# Fitting an antibody around a tryptophan on a bacterial DNA-binding domain

A tryptophan, with its broad double ring, sits on a helix at one side of this binding site. Nearby loops offer polar groups and a phenylalanine, and another helix adds a mostly greasy surface. The target is a bacterial methylated-DNA-[protein]-cysteine S-methyltransferase DNA binding domain-containing protein, and the binder is an antibody Fv. All structures here are models, and every effect on binding is a prediction drawn from them.

Target sequence: MDDFYSRIYALVAAIPPGKVATYGQIAELAGKPRGARAVGWAMHSTPRALHLPCHRVVNRSGTLAPTGVFDAPEVQRAMLEAEGVGFLPDGRIDLARHLWERGPAQQEGPGAPAVES

Starting Fv: VH: DVQLQESGPSLVKPSQTLSLTCSVTGDSISSGYWSWIRKFPGNRLEYMGYVTLFGSTYYNPSLKSRISITRDTSKNQYYLDLNSVTTEDTATYYCANLKKGYWGQGTLVTVSA VL: DIVLTQSPATLSVTPGNSVSLSCRASQSVGMKFHWYQQKSHESPRLLIKYIRFSASGIPSRFSGSGSGTDFTLSINSVETEDFGMYFCQQSYNEPVTFGGGTKLEIK

Modelled complex:
Amino acid sequence: MDDFYSRIYALVAAIPPGKVATYGQIAELAGKPRGARAVGWAMHSTPRALHLPCHRVVNRSGTLAPTGVFDAPEVQRAMLEAEGVGFLPDGRIDLARHLWERGPAQQEGPGAPAVES
Amino acid sequence: DVQLQESGPSLVKPSQTLSLTCSVTGDSISSGYWSWIRKFPGNRLEYMGYVTLFGSTYYNPSLKSRISITRDTSKNQYYLDLNSVTTEDTATYYCANLKKGYWGQGTLVTVSA
Amino acid sequence: DIVLTQSPATLSVTPGNSVSLSCRASQSVGMKFHWYQQKSHESPRLLIKYIRFSASGIPSRFSGSGSGTDFTLSINSVETEDFGMYFCQQSYNEPVTFGGGTKLEIK
């Protein structure tokens, strides 16, 4: 259980500015493909000192998350726009341009270990 | 509508343990930072610490090892224990979840002989 | 700890006039900076989150601005229900800290 949450935190910390990842993508990479809800839950209780970019974790449709007092869609949009994330005319994130890719087709350059995880 | 309600003694003698309960209705303790915050005479607010769904805690170093925050998810309650109190611990104590915007009504605890 | 220094300590204002309250952080807090109001015998009430976004139900006369270490709460055309204490708060680092408060009182 603690290993899963540590993996979630490490994965979220690795999302570059200008990119987003889905809850399901993080769950799959952390080793529990059906754990998207647990990823969402973990984002509400992250240690503040880690400064995790939780605003870069989004649902698969590219719509902004439902609101809480602090997790309002307008705040998340402002944070993403400040990092250069584009939005479609209907208000969804332009996932074609901004979805974080991790695997054999990574844009991180030669030598990235695409199969290690 | 979510309500947080503090309960416990209003008067505690020096060297005793101050124990408070926060009862939460309208939402589950399951997610977020379930916190205790106190307001001293003179309006200074101090964040004391939190407990999470999984029992992880954070305690303000200013309180060192005097503080314990625990929870009981089956009762939807969480608790503050502050050991070895002095008159300087006289304050209004709030339970709170700042990220969700929840605050209790506050309870004044006086530490006096 | 991140120290939040609020000024002025007391601000006297005639209703209808506008005011600005200042808060300075001892280090950058990114966007994790918020404003609260606390009236006598009430719990703190969130006014502005993430520097500039109004909390639910907050009148439009309240607005926030700033960046880095310098932040401002503006109240346009102060109303009598606005008198009370105002606190800034950061959630960037542990422990969460609050400013010392500004008392807004009738002139």

Antibody residues carry H: for the heavy chain or L: for the light chain, numbered sequentially along each. Residues without a prefix belong to the target.

## Round 1: L:p.Asn93His

The variant L:p.Asn93His has lower predicted affinity than the starting design. In CDR-L3, L:Asn93 hydrogen-bonds to His51 on a target loop, whereas the new histidine finds no lasting partner. Its bulkier ring probably cannot sit where the small amide does. The starting design stays.

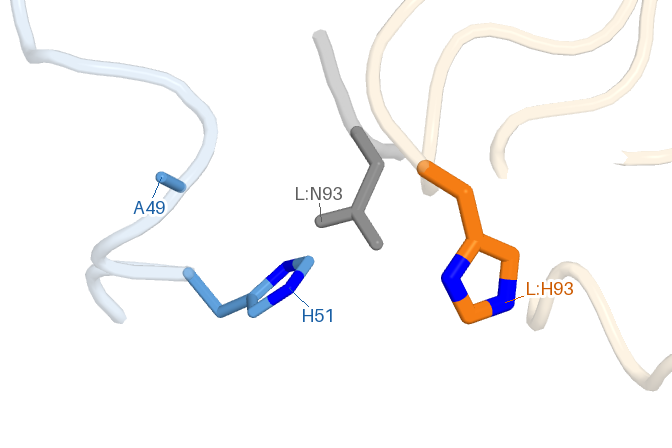
L:p.Asn93His beside Ala49 and His51, with the old side chain in gray, the new one in orange and target residues in blue. These views use one predicted model apiece and draw its polar contacts as dashes; a bond that most other predictions lack is treated as absent in the text.

## Round 2: H:p.Lys99Phe and L:p.His34Trp

Following H:p.Lys99Phe and L:p.His34Trp, predicted affinity falls sharply from that of the starting design. H:Lys99 in CDR-H3 only grazes Met43, His44 and the Val69 to Asp71 stretch, while L:His34 in CDR-L1 rests against Phe70. The variant has no reliable modeled pose. Large aromatics may crowd the space around Phe70, but either mutation could be responsible, and both are dropped.

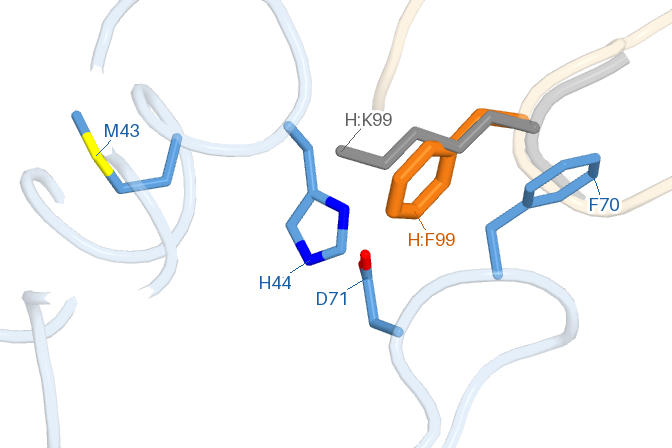
H:p.Lys99Phe near Met43, His44, Phe70 and Asp71, with the variant laid onto the earlier design's pose.

## Round 3: H:p.Leu53Tyr

H:p.Leu53Tyr is predicted to bind less well than the starting design. The CDR-H2 leucine leans on Trp41. Tyrosine keeps that contact, reaches Ser45 and hydrogen-bonds to Tyr5, and neighboring H:Thr52 now meets Ser45 too. These gains do not explain the decline, a reminder that a busier interface need not be a better one. Leucine stays.

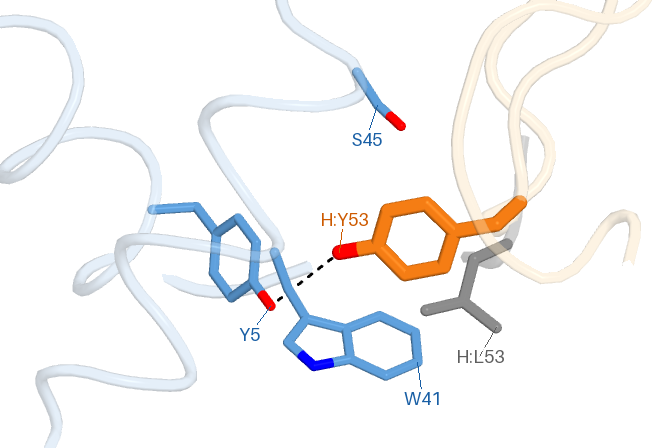
H:p.Leu53Tyr with Tyr5, Trp41 and Ser45.

## Round 4: L:p.Phe53Leu and L:p.Val96Gln

After L:p.Phe53Leu and L:p.Val96Gln, predicted affinity stands far below that of the starting design. L:Phe53 in CDR-L2 lies across Glu74, Val75 and Ala78 on a helix, and L:Val96 in CDR-L3 sits against Arg48. No dependable pose emerges for the variant. Leucine gives up a flat ring and glutamine makes a nonpolar contact polar, so either could weaken the packing. Neither is kept.

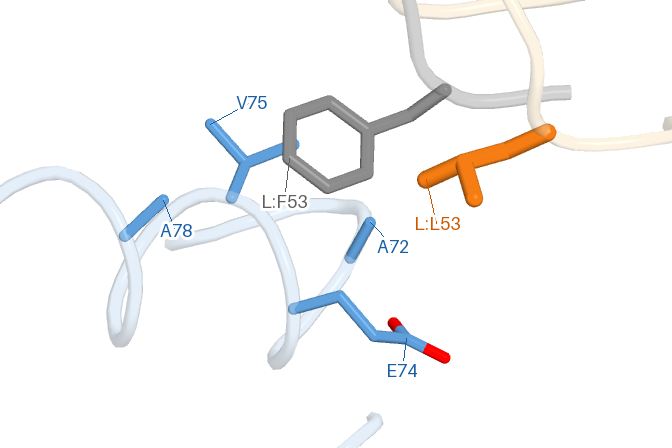
L:p.Phe53Leu with Ala72, Glu74, Val75 and Ala78.

## Round 5: H:p.Gly101Ile and L:p.Phe53Asn

The variant with H:p.Gly101Ile and L:p.Phe53Asn has much lower predicted affinity than the starting design. H:Gly101 has no steady hold on the target, though a branched side chain there could reshape CDR-H3. Asparagine, small and polar, seems a poor substitute for L:Phe53 over Val75 and Ala78. The complex cannot be modeled with confidence, the two effects cannot be separated, and the starting design remains.

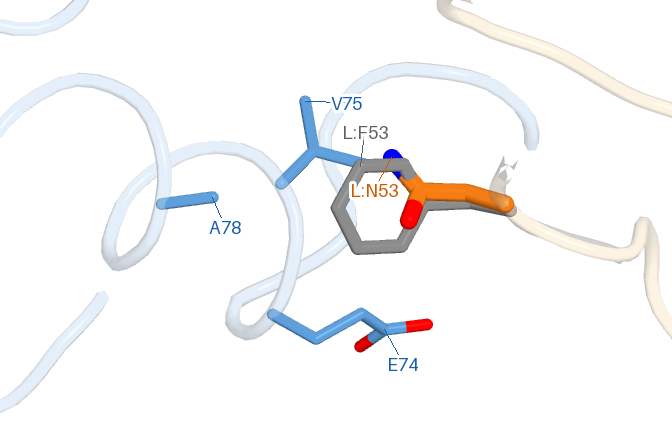
L:p.Phe53Asn near Glu74, Val75 and Ala78, with the variant superimposed on the earlier design's pose.

## Round 6: H:p.Ser31Tyr and L:p.Asn93Asp

Following H:p.Ser31Tyr and L:p.Asn93Asp, predicted affinity rises above that of the starting design. In CDR-H1, H:Ser31 contacts only Trp41, while tyrosine spans Trp41 and His44. Nearby, H:Tyr33 gains a further hydrogen bond to Thr46. L:Asp93 gives up the asparagine's hydrogen bond to His51 but, being similar in size, still nestles against it.

An aromatic ring meeting two target rings is an appealing explanation, although this round cannot divide the credit. Both mutations carry forward into the new best design so far.

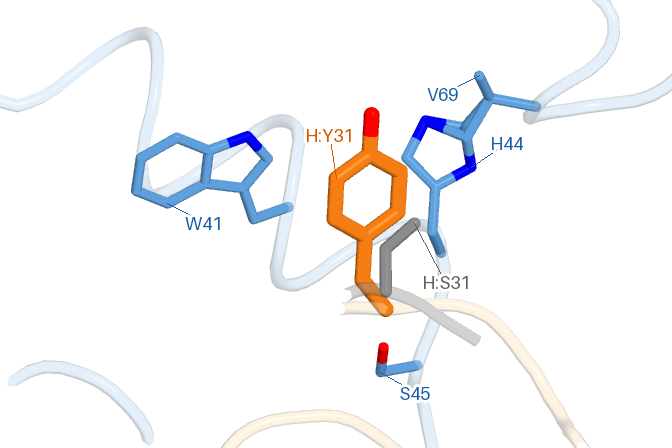
H:p.Ser31Tyr with Trp41, His44, Ser45 and Val69.

## Round 7: L:p.Phe53Thr and L:p.Tyr92Glu

Together, L:p.Phe53Thr and L:p.Tyr92Glu are predicted to bind far worse than the best design so far. L:Phe53 covers the Val75 helix, and L:Tyr92 in CDR-L3 both packs against His51 and hydrogen-bonds to it through the backbone. Without these rings, the model finds no convincing pose. Glutamate could in principle keep a backbone bond, but neither replacement offers a broad packing face. Both are discarded, with the blame unresolved.

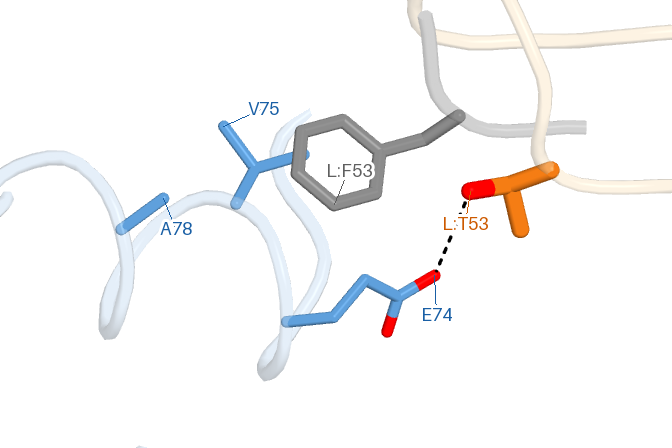
L:p.Phe53Thr with Glu74, Val75 and Ala78.

## Round 8: L:p.Tyr50Arg and L:p.Ser91Thr

After L:p.Tyr50Arg and L:p.Ser91Thr, predicted affinity sits far below that of the best design so far. L:Tyr50 in CDR-L2 hydrogen-bonds to Asp71 and packs against Asp71, Val75 and Met79, while L:Ser91 just brushes Arg48. The variant's placement is uncertain. Arginine might seem suited to the nearby acids, but it probably covers valine and methionine poorly. The threonine's added methyl may also matter, and neither mutation survives.

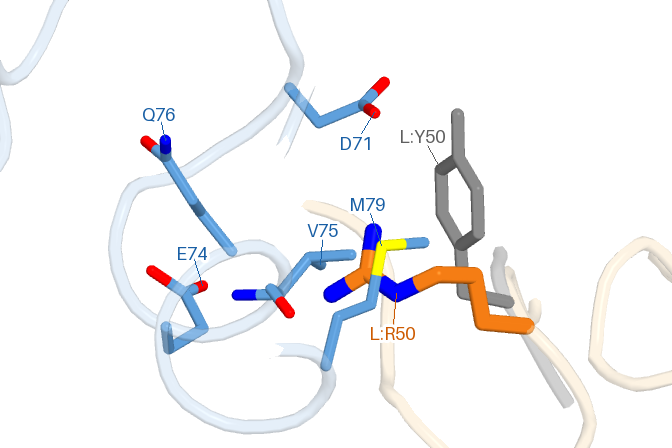
L:p.Tyr50Arg near Asp71, Glu74, Val75, Gln76 and Met79, with the variant laid onto the earlier design's pose.

## Round 9: H:p.Lys99Pro

The variant H:p.Lys99Pro has higher predicted affinity than the best design so far. The lysine skims Val69, Phe70 and Asp71, the proline merely grazes Arg48, and H:Leu53 loses a contact with Ser45. These contacts do not account for the gain. Compact, rigid proline may hold CDR-H3 in a useful shape, which the bulky phenylalanine of round 2 would not do in the same way. Proline joins the best design so far.

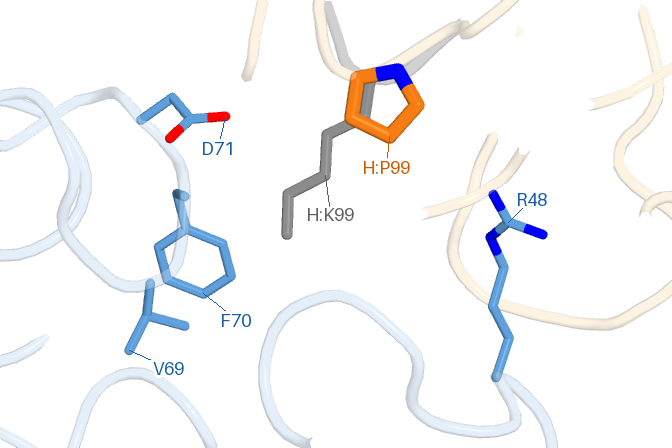
H:p.Lys99Pro with Arg48, Val69, Phe70 and Asp71.

## Round 10: L:p.Ser91Val and L:p.Glu94Asp

Following L:p.Ser91Val and L:p.Glu94Asp, predicted affinity drops steeply relative to the best design so far. Locally, little changes: L:Val91 brushes Arg48 as the serine does, and L:Asp94 keeps the glutamate's packing and salt bridge with that arginine.

The losses lie elsewhere. L:Val96 leaves Arg48, H:Leu53 leaves Trp41, and the salt bridge from H:Lys100 to Asp71 breaks. A shorter acid or a branched residue in CDR-L3 may disturb how the whole Fv sits. Both mutations are set aside.

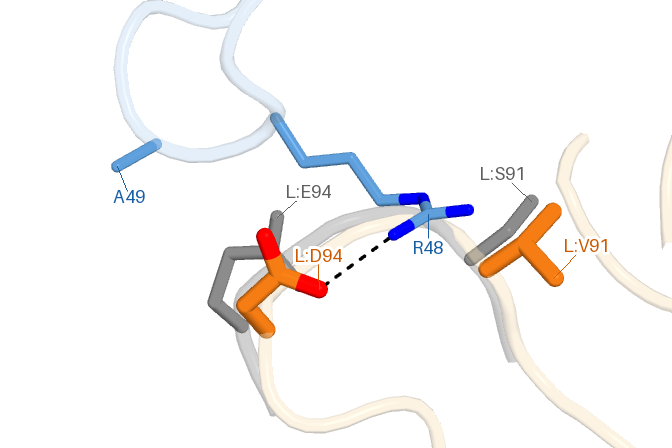
L:p.Glu94Asp and L:p.Ser91Val with Arg48 and Ala49.

## Round 11: H:p.Thr52Phe and H:p.Leu53Tyr

The pair H:p.Thr52Phe and H:p.Leu53Tyr is predicted to bind much worse than the best design so far. H:Thr52 packs against Ser45 and hydrogen-bonds to it, while phenylalanine can only pack. H:Leu53 contacts Tyr5 and Trp41, and tyrosine trades Trp41 for Ser45.

The pose shifts as well. H:Tyr31 loses His44, and H:Tyr33 loses its Ser45 packing and a hydrogen bond to Thr46. Adjacent rings in CDR-H2 are probably too much bulk here, so threonine and leucine stay.

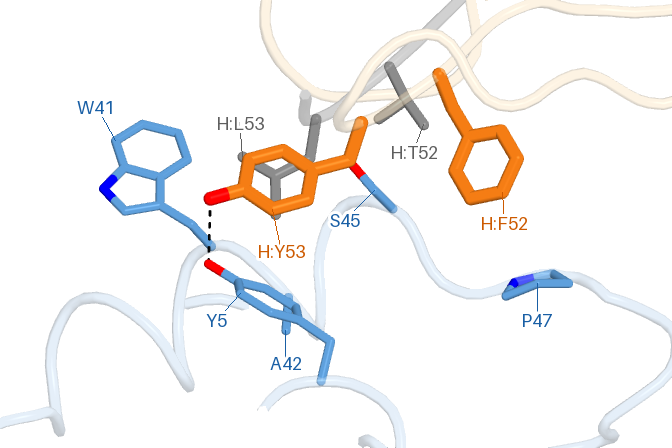
H:p.Leu53Tyr and H:p.Thr52Phe with Tyr5, Trp41, Ala42, Ser45 and Pro47.

## Round 12: H:p.Tyr31Arg

After H:p.Tyr31Arg, predicted affinity stands far below that of the best design so far. Arginine still reaches Trp41 but misses His44. Packing is also lost between H:Thr52 and Ser45, and between H:Leu53 and Trp41. Like the original serine, arginine meets only the tryptophan, which suggests that tyrosine's value lies in bridging both rings. Tyrosine is retained.

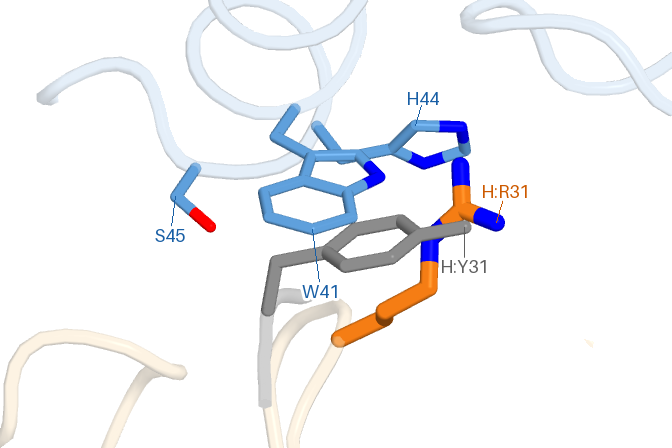
H:p.Tyr31Arg with Trp41, His44 and Ser45.

## Round 13: H:p.Gly32Asp

The variant H:p.Gly32Asp has much lower predicted affinity than the best design so far. H:Gly32 in CDR-H1 hydrogen-bonds to Ser45 through its backbone, and with aspartate no trustworthy pose is found. That close approach may leave no room for a side chain, or may need a backbone shape that favors glycine. The mutation is dropped.

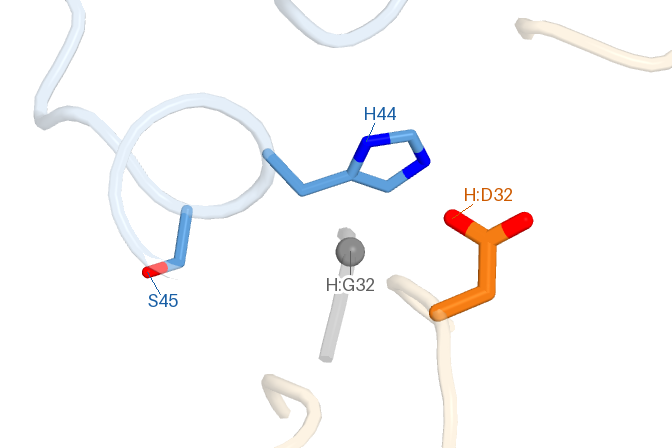
H:p.Gly32Asp with His44 and Ser45.

## Round 14: H:p.Tyr33Phe

Following H:p.Tyr33Phe, predicted affinity decreases from that of the best design so far. H:Tyr33 lies along Ser45, Thr46 and Arg48, hydrogen-bonding to the backbone and side chain of Thr46. Phenylalanine still packs against Ser45 and Thr46 but loses the bonds and the Arg48 contact. Only a hydroxyl separates the two residues, so that group likely anchors the ring on this polar loop. Tyrosine stays.

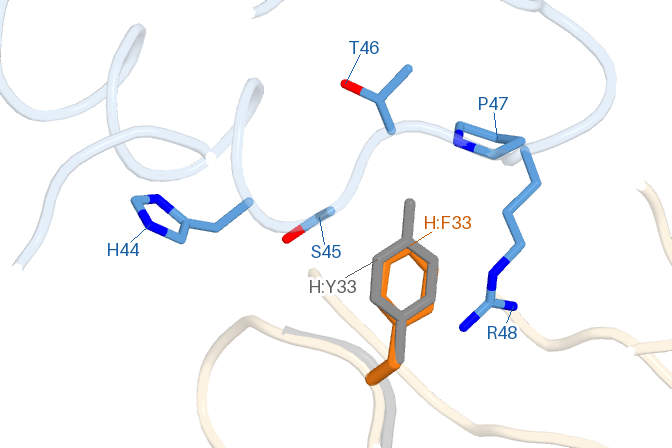
H:p.Tyr33Phe with His44, Ser45, Thr46, Pro47 and Arg48.

## Round 15: H:p.Gly32Val

H:p.Gly32Val is predicted to bind far worse than the best design so far. Glycine's backbone bond to Ser45 again gives way to a complex that cannot be placed reliably. Since nonpolar valine fares as poorly as charged aspartate, space or backbone geometry is a likelier problem than charge. Glycine remains.

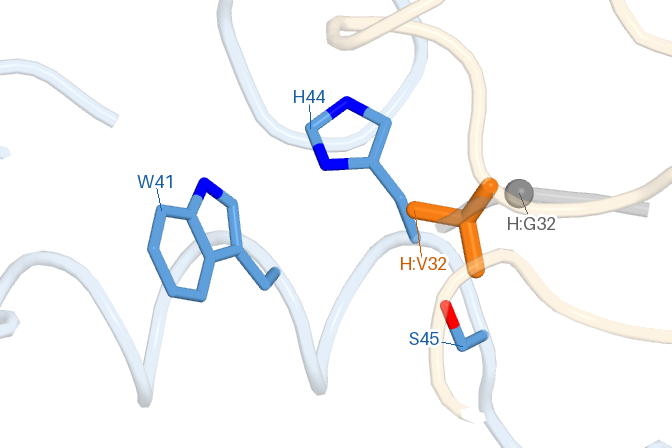
H:p.Gly32Val near Trp41, His44 and Ser45, with the variant overlaid on the earlier design's pose.

## The final design

The overall best comes from round 9 and carries H:p.Ser31Tyr, H:p.Lys99Pro and L:p.Asn93Asp. It is predicted to bind far better than the starting design, and its interface is modeled with confidence.

Final Fv: VH: DVQLQESGPSLVKPSQTLSLTCSVTGDSISYGYWSWIRKFPGNRLEYMGYVTLFGSTYYNPSLKSRISITRDTSKNQYYLDLNSVTTEDTATYYCANLPKGYWGQGTLVTVSA VL: DIVLTQSPATLSVTPGNSVSLSCRASQSVGMKFHWYQQKSHESPRLLIKYIRFSASGIPSRFSGSGSGTDFTLSINSVETEDFGMYFCQQSYDEPVTFGGGTKLEIK

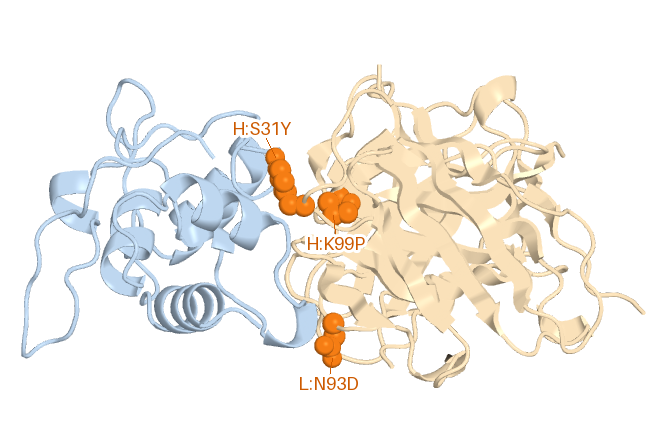
The whole final complex, with the target in pale blue, the binder in pale orange and side chains that differ from the start as orange spheres.

## What this target wants

The predictions favor a CDR-H1 with an aromatic H:Tyr31 across Trp41 and His44, a glycine at H:32 against Ser45, and the hydroxyl of H:Tyr33 at Thr46. Beside it, they favor modest side chains, with polar H:Thr52 on Ser45 and nonpolar H:Leu53 on Tyr5 and Trp41, while H:Phe54 also covers Tyr5. In CDR-H3, proline is preferred at H:99, and H:Lys100 pairs with Asp71.

On the light chain, the favored model lays L:Tyr50, L:Phe53 and L:Met31 over the nonpolar patch running from Phe70 to Met79. L:Tyr92 holds His51, while acidic L:Glu94 and nonpolar L:Val96 meet Arg48. This guidance is less certain, because those light-chain positions were either mutated in pairs or left untested.

The predictions argue against side chains at H:32, arginine at H:31, added rings at H:52 and H:53, losing the H:Tyr33 hydroxyl, and histidine at L:93. More tentatively, they discourage removing the light chain's contacting aromatics or putting a branched residue at L:91.